# Refining a minibinder against a ricin B lectin domain

The target was a ricin B lectin domain-containing protein from Pleosporaceae.

Target sequence: MSFTHTVYIIAINGGHVVEADNTGKEIKTQKATVSKSQQWVVERKDAHKADEFALRNVATNAYLGAPKGVSGTYCTTNTKQFWRAEPGHAPGSFWLKNLEFDDACLCNSGAKTTANSIVYMWQKDDGWVQSMLWYLRDVNDKGLF

Starting binder sequence: MSVREFLKDELEELEKKLNAVADDPSLTLKEAKSKHARIARKFLDSVEPRLNEKQKRELLDFIPESEERLVEKVKKRNQ

Structure prediction before any mutation:
């Protein structure tokens, strides 16, 4: 039996979380709150594969995506796109590869430790792990945030 | 002030590097896109702390447009 669960998507550098704005057109990392705009339902592509999923924003009911996979393209909430969580270099972290495009990953602008950083697509780059690695933490996970 | 006025010399140098990648016939499309992305990454890391929000958005708009021009140039060369 598989469970749908809801996560925060947490940048490994600075600990800020992916948030959709109230229009769903802009995706940024922000300081963690209890806001539904920072919560993403993990919807598996295949019930038997835990590492490939769509991410639906609890506040907007729209899916994390991008219009193109070209490096620097802003993420938006978009039509349903699937992501693969590939194990990252830091323990428990993941690359989030967008399966709609060749070699495009979720990226936090400039590896910032501050909030309000733009989230966009970028080609996977092992030399830029501080901008491209994420934790996926269940919103119900007690004592670990 | 536009990011092009603010970073005039730096952007001219960036464009030279990106054009050299686009014009290198020894690179496959994948290799050219990878080199373009790495050059753009290093540039962003070096200049972003000096930019205001409008300038950051202008630079981030430039980067995907530059890659699209590179892709078109490489595809035409391979026709």
């Amino acid at each position: 039996m598989s469970f749908t669960h809801t996560v925060y998507i947490i940048a490994i550098n600075g600990g800020h979380v992916v948030e959709a704005d109230n229009t769903g057109k802009e995706i940024k990392t922000q300081k963690a709150t209890v806001s539904k705009s920072q919560q993403w339902v993990v919807e598996r592509k295949d019930a038997h594969k835990a590492d490939e999923f769509a991410l639906r924003n609890v506040a907007t009911n729209a899916y994390l995506g991008a219009p193109k996979g070209v490096s620097g393209t802003y993420c938006t909430t978009n039509t349903k796109q699937f992501w693969r969580a590939e194990p990252g270099h830091a323990p428990g972290s993941f690359w989030l590869k967008n399966l709609e495009f060749d070699d495009a990953c979720l990226c936090n602008s400039g590896a910032k430790t501050t909030a309000n950083s733009i989230v966009y697509m970028w080609q996977k780059d092992d030399g830029w792990v501080q901008s491209m690695l994420w934790y996926l933490r269940d919103v119900n996970d007690k004592g670990l945030f | 002030m536009s990011v092009r006025e603010f970073l005039k010399d730096e952007l001219e140098e960036l464009e030279k590097k990106l054009n050299a990648v686009a014009d290198d016939p020894s690179l496959t499309l994948k290799e050219a896109k990878s080199k373009h992305a790495r050059i753009a990454r290093k540039f962003l890391d070096s200049v972003e702390p000096r930019l205001n929000e409008k300038q950051k958005r202008e630079l981030l708009d430039f980067i995907p447009e530059s890659e699209e021009r590179l892709v078109e140039k490489v595809k035409k060369r391979n026709q």

Every structure, gain, loss and neutral effect described here was computed rather than measured.

## 1. R57E and I63K

The first candidate carried two swaps in binder helix 4, R57E and I63K. R57 had formed a salt bridge with target E26, close to target K28, while I63 had rested against target W122. Predicted affinity decreased sharply, and the starting design remained the template.

No reliable bound arrangement emerged. Placing an acid beside E26 and burying a charge against W122 could each have contributed.

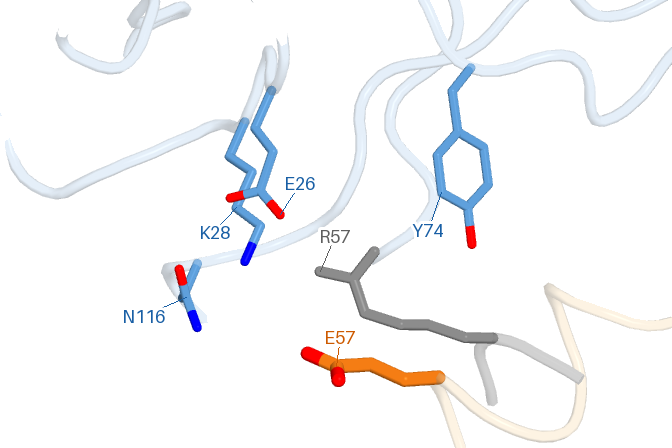
R57E beside target E26, K28 and Y74, with the old side chain gray, the new one orange and target residues blue. Only one of the repeated predictions is pictured each time, with dashes for its possible hydrogen bonds; the text goes by what most predictions agree on, which may be fewer bonds.

## 2. R41M and D45N

Binder helix 3 received R41M and D45N. R41 had lain against target W122 and W128, paired with D125 and hydrogen-bonded to the G127 backbone; binder D45 had only grazed target G110 and W128. This candidate was predicted to bind better and became the template.

M41 kept both tryptophan contacts, and N45 settled against W128. Binder L60 reached target I118, although binder L44 left W122. Uncharged side chains may have suited this aromatic patch, but neither swap was tested alone.

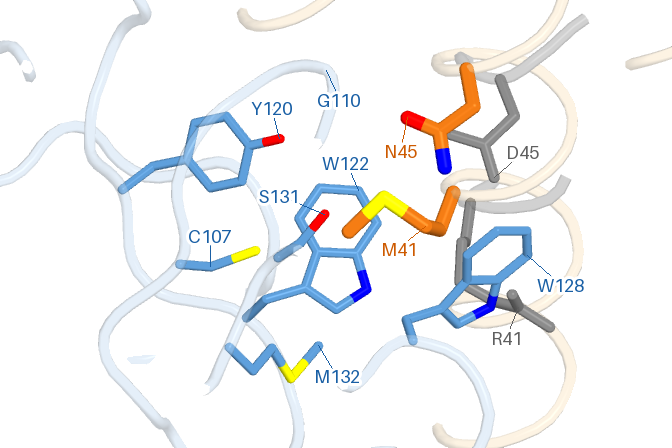
R41M and D45N among target G110, W122, W128 and S131.

## 3. D9E and R57K

D9E changed a helix 2 residue with no lasting target contact, and R57K replaced the arginine paired with target E26. The result was a predicted loss, so the template stood.

E9 stayed out of the interface. K57 made a backbone hydrogen bond with target Y74 but lacked the salt bridge, suggesting that positive charge alone could not replace arginine's reach and shape.

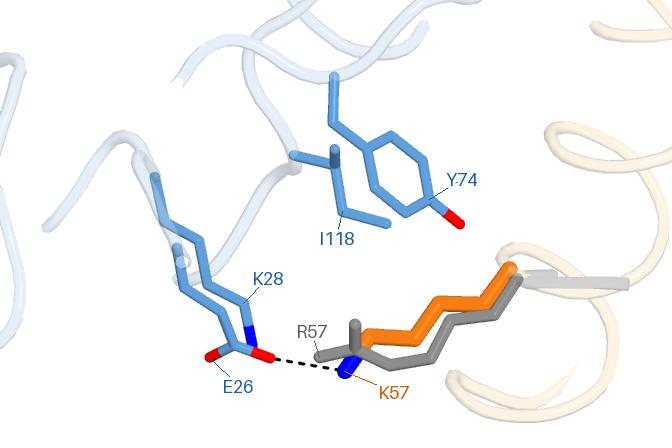
R57K near target E26, K28, Y74 and I118.

## 4. M41Q and R57K

Here M41Q accompanied R57K. M41 had touched target W122 and W128, and R57 had bridged to target E26. The pair was predicted to be severely damaging and was dropped.

Q41 still met both tryptophans and K57 kept the bridge, so these contacts did not explain the loss. Elsewhere, binder S34 and E48 lost hydrogen bonds to target Q123 and S109, respectively. Glutamine's amide may have been costly to bury among aromatic rings.

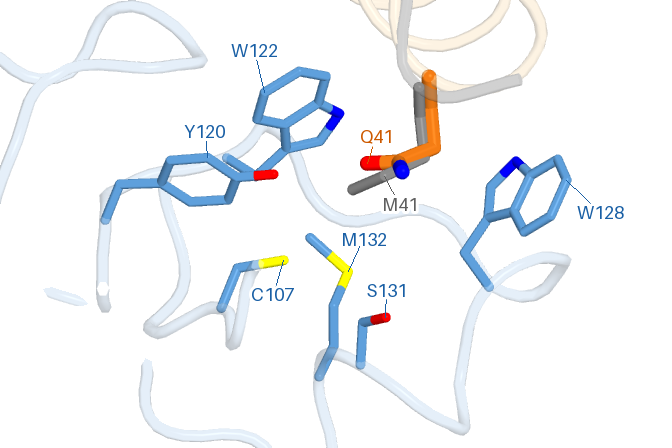
M41Q with target Y120, W122 and W128.

## 5. R38W and M41W

R38W and M41W put two tryptophans on helix 3, where R38 had formed a salt bridge with target D125 and M41 had contacted target W122 and W128. The candidate was predicted to bind far worse, leaving the template unchanged.

The binder could not be placed on the target with confidence. Crowding by the large rings and removal of the salt bridge were both plausible causes.

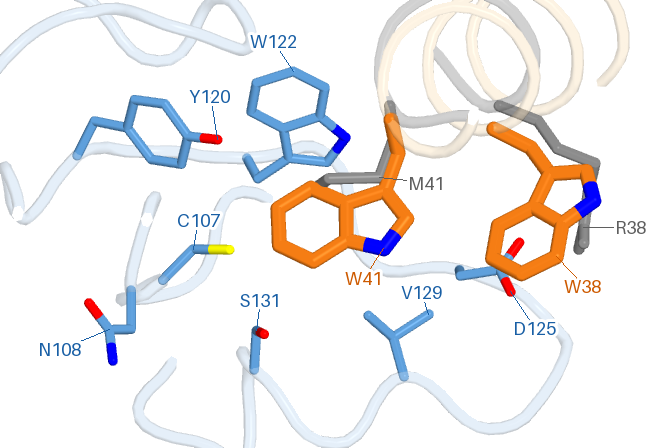
M41W and R38W near target Y120, W122, D125 and S131.

## 6. E48K and E53L

E48K and E53L removed two acids from the binder. E48 had hydrogen-bonded to target S109 and the G110 backbone, and E53 had paired with target K28. A large predicted loss followed, and neither swap was kept.

K48 bonded to the S109 backbone, while L53 found no steady partner. The missing salt bridge probably mattered, as might the added positive charge near target K112.

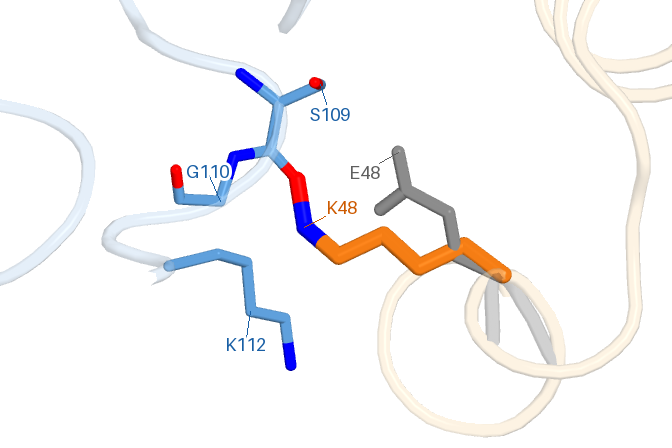
E48K beside target S109, G110 and K112.

## 7. K30T and E48T

Two threonines entered helix 3 through K30T and E48T. K30 had merely brushed target Q123, whereas E48 had bonded to target S109 and G110. Together the swaps were expected to hurt, and the template was retained.

T30 remained marginal, T48 lost steady contact, and binder A37 lost its backbone hydrogen bond with target W122. Threonine was probably too short to reach the loop that glutamate had held.

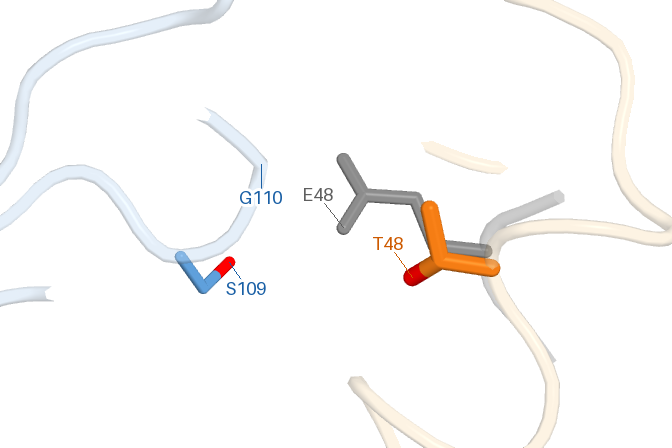
E48T with target S109 and G110.

## 8. E53R and E68N

E53R and E68N altered two salt-bridging residues: binder E53 had paired with target K28, and binder E68 with target K68. Predicted affinity decreased steeply, and the candidate was set aside.

R53 put a positive charge beside K28, and N68 scarcely reached target K68 and V70. Trading two attractions for a repulsion was the likely cause.

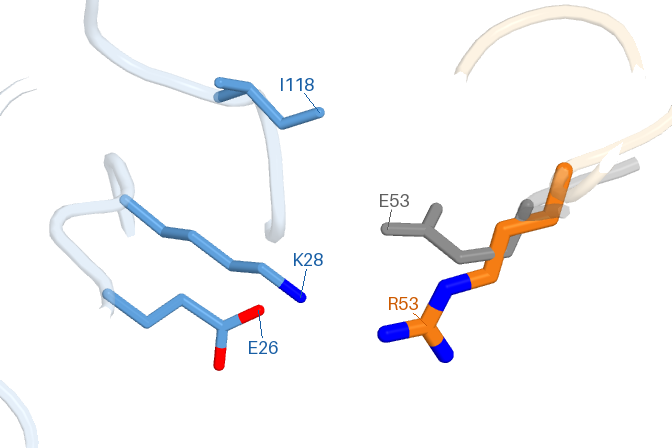
E53R near target E26, K28 and I118.

## 9. P64A

The single swap P64A replaced a helix 4 proline that had sat against target V70 and G72. Predicted affinity increased, making this candidate the template.

A64 packed only against G72, but its neighbors gained contacts: binder K56 with target I118, binder L60 with target G72, and binder D61 through a hydrogen bond to target Y74. Alanine restores the backbone NH that proline lacks, which may have let a more regular helix seat itself better.

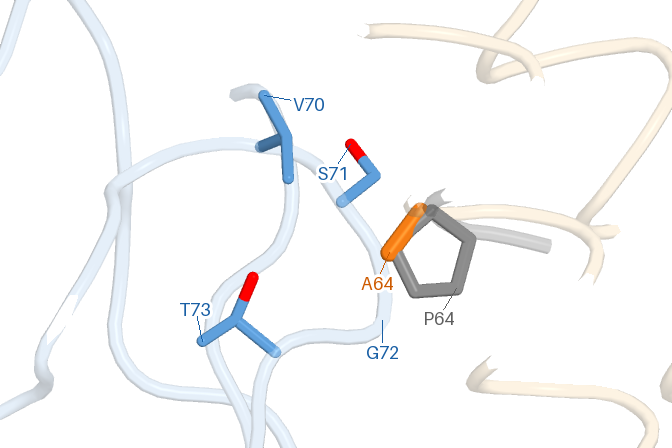
P64A against target V70, S71, G72 and T73.

## 10. L60V

L60V shortened a leucine nestled among target G72, Y74, I118 and Y120. The swap was predicted to be damaging, so leucine stayed.

V60 retained three of those partners but missed I118, as did binder R57. Valine's shorter reach and weaker preference for helices probably loosened the fit.

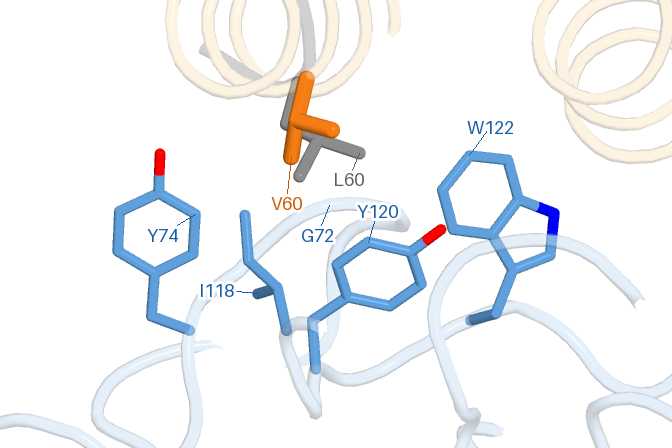
L60V among target G72, Y74, I118 and Y120.

## 11. A64I

A64I enlarged the alanine lying against target G72. This candidate was predicted to bind worse and was not carried forward.

I64 touched target V70, G72 and T73, but binder E68 lost its packing against target K68 and V70. The branched side chain may have propped the helix away from the loop, gaining contacts at a neighbor's expense.

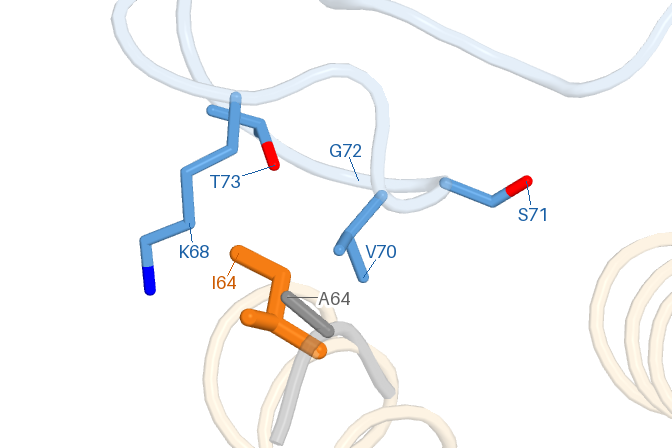
A64I beside target K68, V70, G72 and T73.

## 12. I63M

With I63M, methionine replaced the isoleucine resting on target W122. Predicted affinity was essentially unchanged, and the template kept isoleucine.

M63 contacted the same ring, although binder K56 lost a hydrogen bond to target S109. Either hydrophobic side chain appeared adequate here.

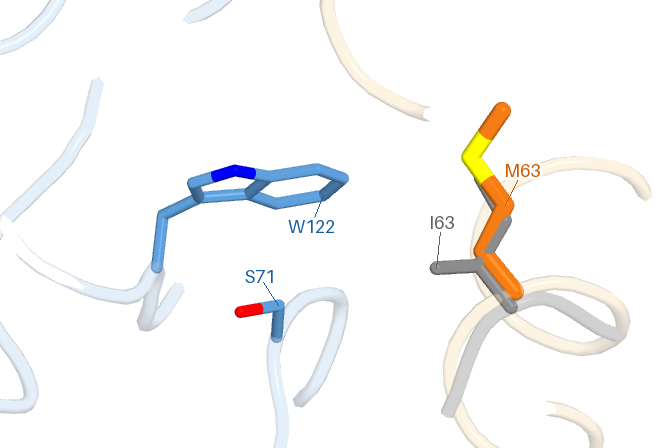
I63M with target S71 and W122.

## 13. S34K and K56F

This candidate combined S34K in helix 3 with K56F in helix 4. S34 had no consistent partner; K56 had bonded to target S109 and touched I118, close to the positive K112. The pair was predicted to be advantageous and entered the template.

F56 lay against target I118 and Y120, binder E48 and P49 gained contact with target A111, and K34 only skimmed target Q123 and K124. Exchanging charge repulsion for aromatic packing was a plausible explanation, though the swaps were not separated.

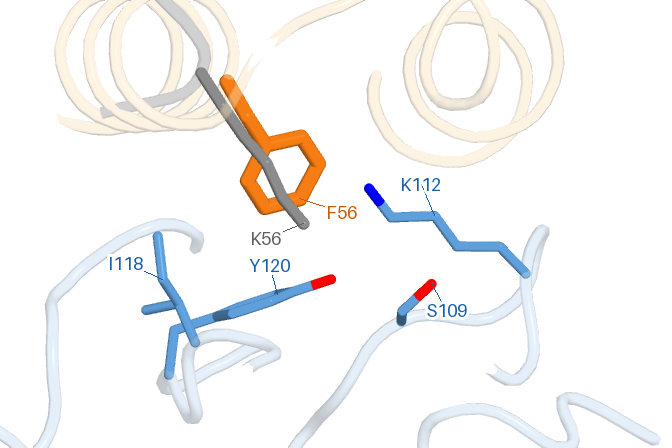
K56F among target S109, K112, I118 and Y120.

## 14. F56I and E67L

F56I and E67L both fell in helix 4. F56 had covered target I118 and Y120, while E67 had touched target V70 and hydrogen-bonded to the side chain and backbone of S71. Predicted affinity decreased, and both swaps were discarded.

I56 hardly reached the target. L67 leaned on V70 and S71 without the hydrogen bonds. Reduced packing, lost polar bonds or both could have been responsible.

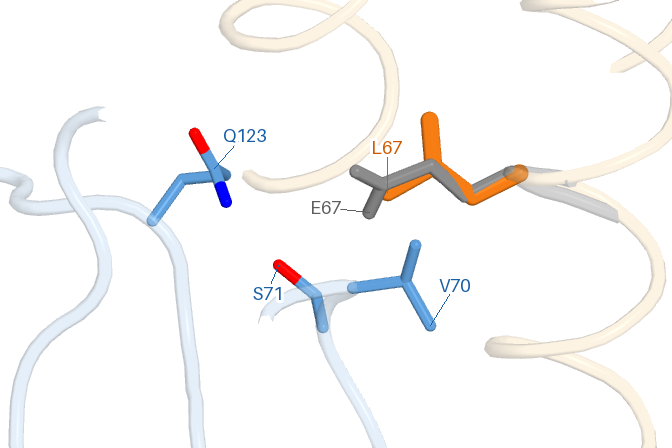
E67L beside target V70, S71 and Q123.

## 15. R38L

R38L replaced the arginine paired with target D125. The swap was predicted to be tolerated, with no clear gain, so the template stood.

L38 rested against D125, and binder E48 gained a hydrogen bond to the target G110 backbone. The salt bridge seemed dispensable, perhaps because these contacts compensated.

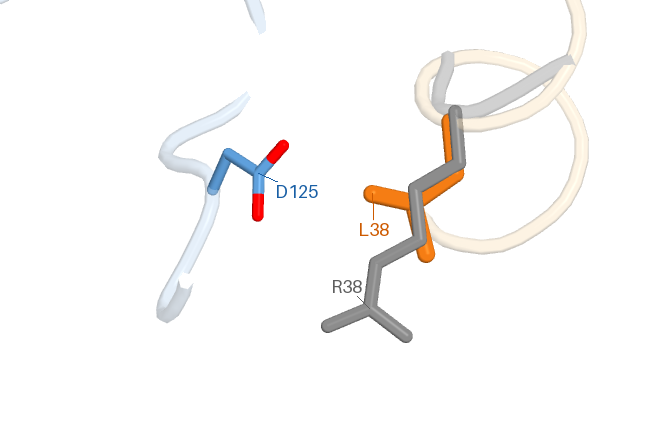
R38L next to target D125.

## 16. A37Y and R57V

A37Y was paired with R57V. A37 had fitted against target W122 and Q123; R57 had bridged to target E26 and contacted Y74 and I118. The predicted loss was large, and the template was unchanged.

Y37 added hydrogen bonds to target D125 and the K124 backbone. V57 kept its packing but lacked the salt bridge and the backbone bond with Y74. Those losses may have outweighed the additions, or tyrosine's bulk may itself have been unfavorable.

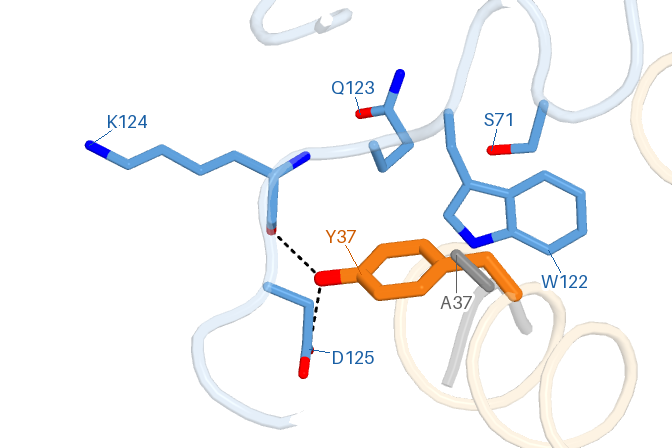
A37Y near target W122, Q123, K124 and D125.

## 17. P49I and D61L

P49I and D61L replaced a proline touching target A111 and an aspartate hydrogen-bonded to target Y74. The candidate was predicted to bind about as well as the template and did not replace it.

I49 only grazed target K112, and L61 made slight contact with Y74. Neither original interaction appeared essential.

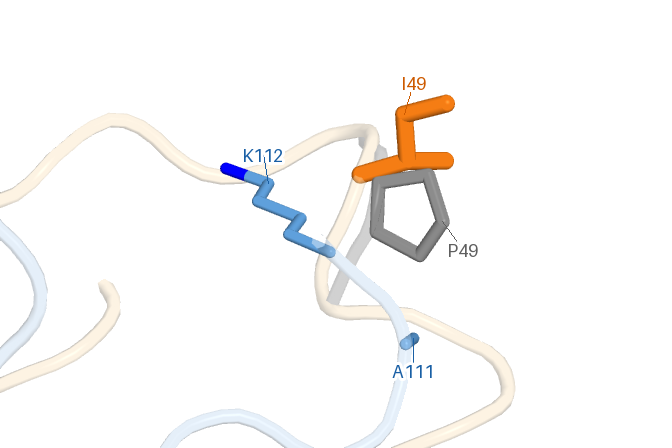
P49I with target A111 and K112.

## 18. E53L and E67K

E53L and E67K changed two helix 4 glutamates. E53 had paired with target K28 while lying near E26, and E67 had engaged target V70 and S71. The combination was expected to hurt and was not adopted.

L53 met target I118, while K67 kept V70 and bonded to target S71 and Q123. These contacts apparently failed to offset losing the K28 bridge, the bond to the S71 backbone and binder A37's bond with target W122.

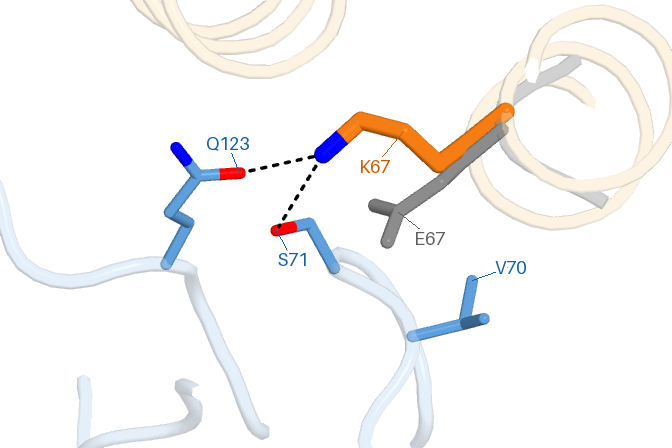
E67K beside target V70, S71 and Q123.

## 19. E12K and M41H

E12K altered a helix 2 residue outside the interface, and M41H replaced the methionine against target W122. The predicted effect was neutral, so the template was kept.

K12 made no stable contact. H41 retained W122 and hydrogen-bonded to target S131, suggesting that a modest polar ring could fit when it found a partner.

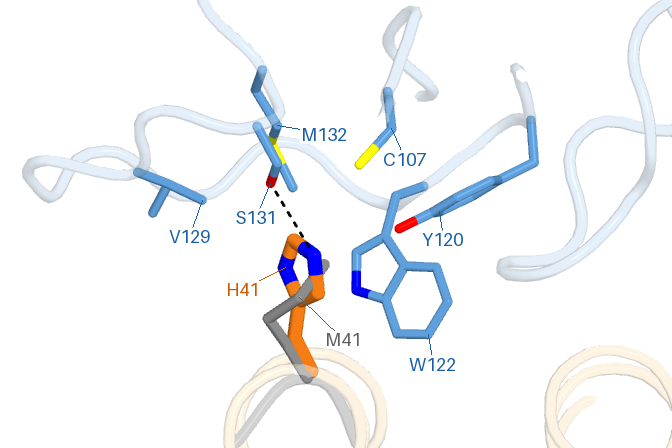
M41H among target Y120, W122 and S131.

## The resulting design

Candidate 13 was the best overall. It carried S34K, R41M, D45N, K56F and P64A and was predicted to bind far better than the starting design, through a confidently modelled interface.

Final binder sequence: MSVREFLKDELEELEKKLNAVADDPSLTLKEAKKKHARIAMKFLNSVEPRLNEKQFRELLDFIAESEERLVEKVKKRNQ

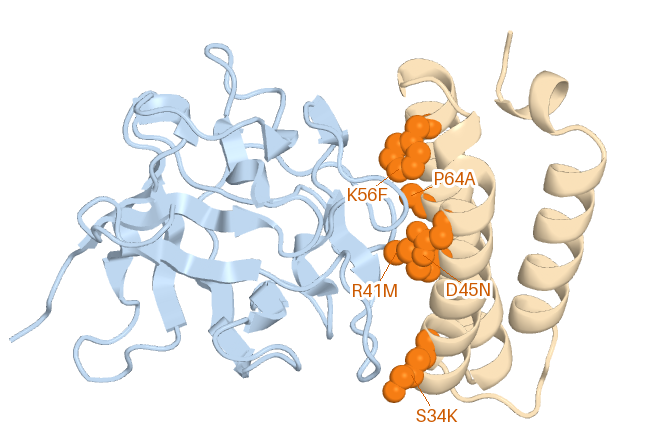
The whole final complex, with the target pale blue, the binder pale orange and side chains that differ from the start as orange spheres.

## What the predictions favored

The predictions favored a largely hydrophobic face on binder helices 3 and 4. Binder A37, A40, M41, L44 and I63 surrounded target W122. Methionine or histidine suited position 41, and isoleucine or methionine suited 63. Toward target I118 and Y120, the preferred designs offered an aromatic ring at 56 and leucine at 60. At 64, small, helix-friendly alanine fared better than proline or isoleucine.

Around this core, the favored designs paired binder R57 with target E26, binder E53 with target K28, and binder E68 with target K68. Binder glutamates at 48 and 67 hydrogen-bonded to the target loops containing S109 and S71. Binder positions 38, 49 and 61 were more forgiving.

The clearest changes to avoid were valine at 60 and added bulk at 64. The predictions also disfavored glutamine or tryptophan at 41 and replacement of R57 or those four glutamates, although that evidence came entirely from paired swaps.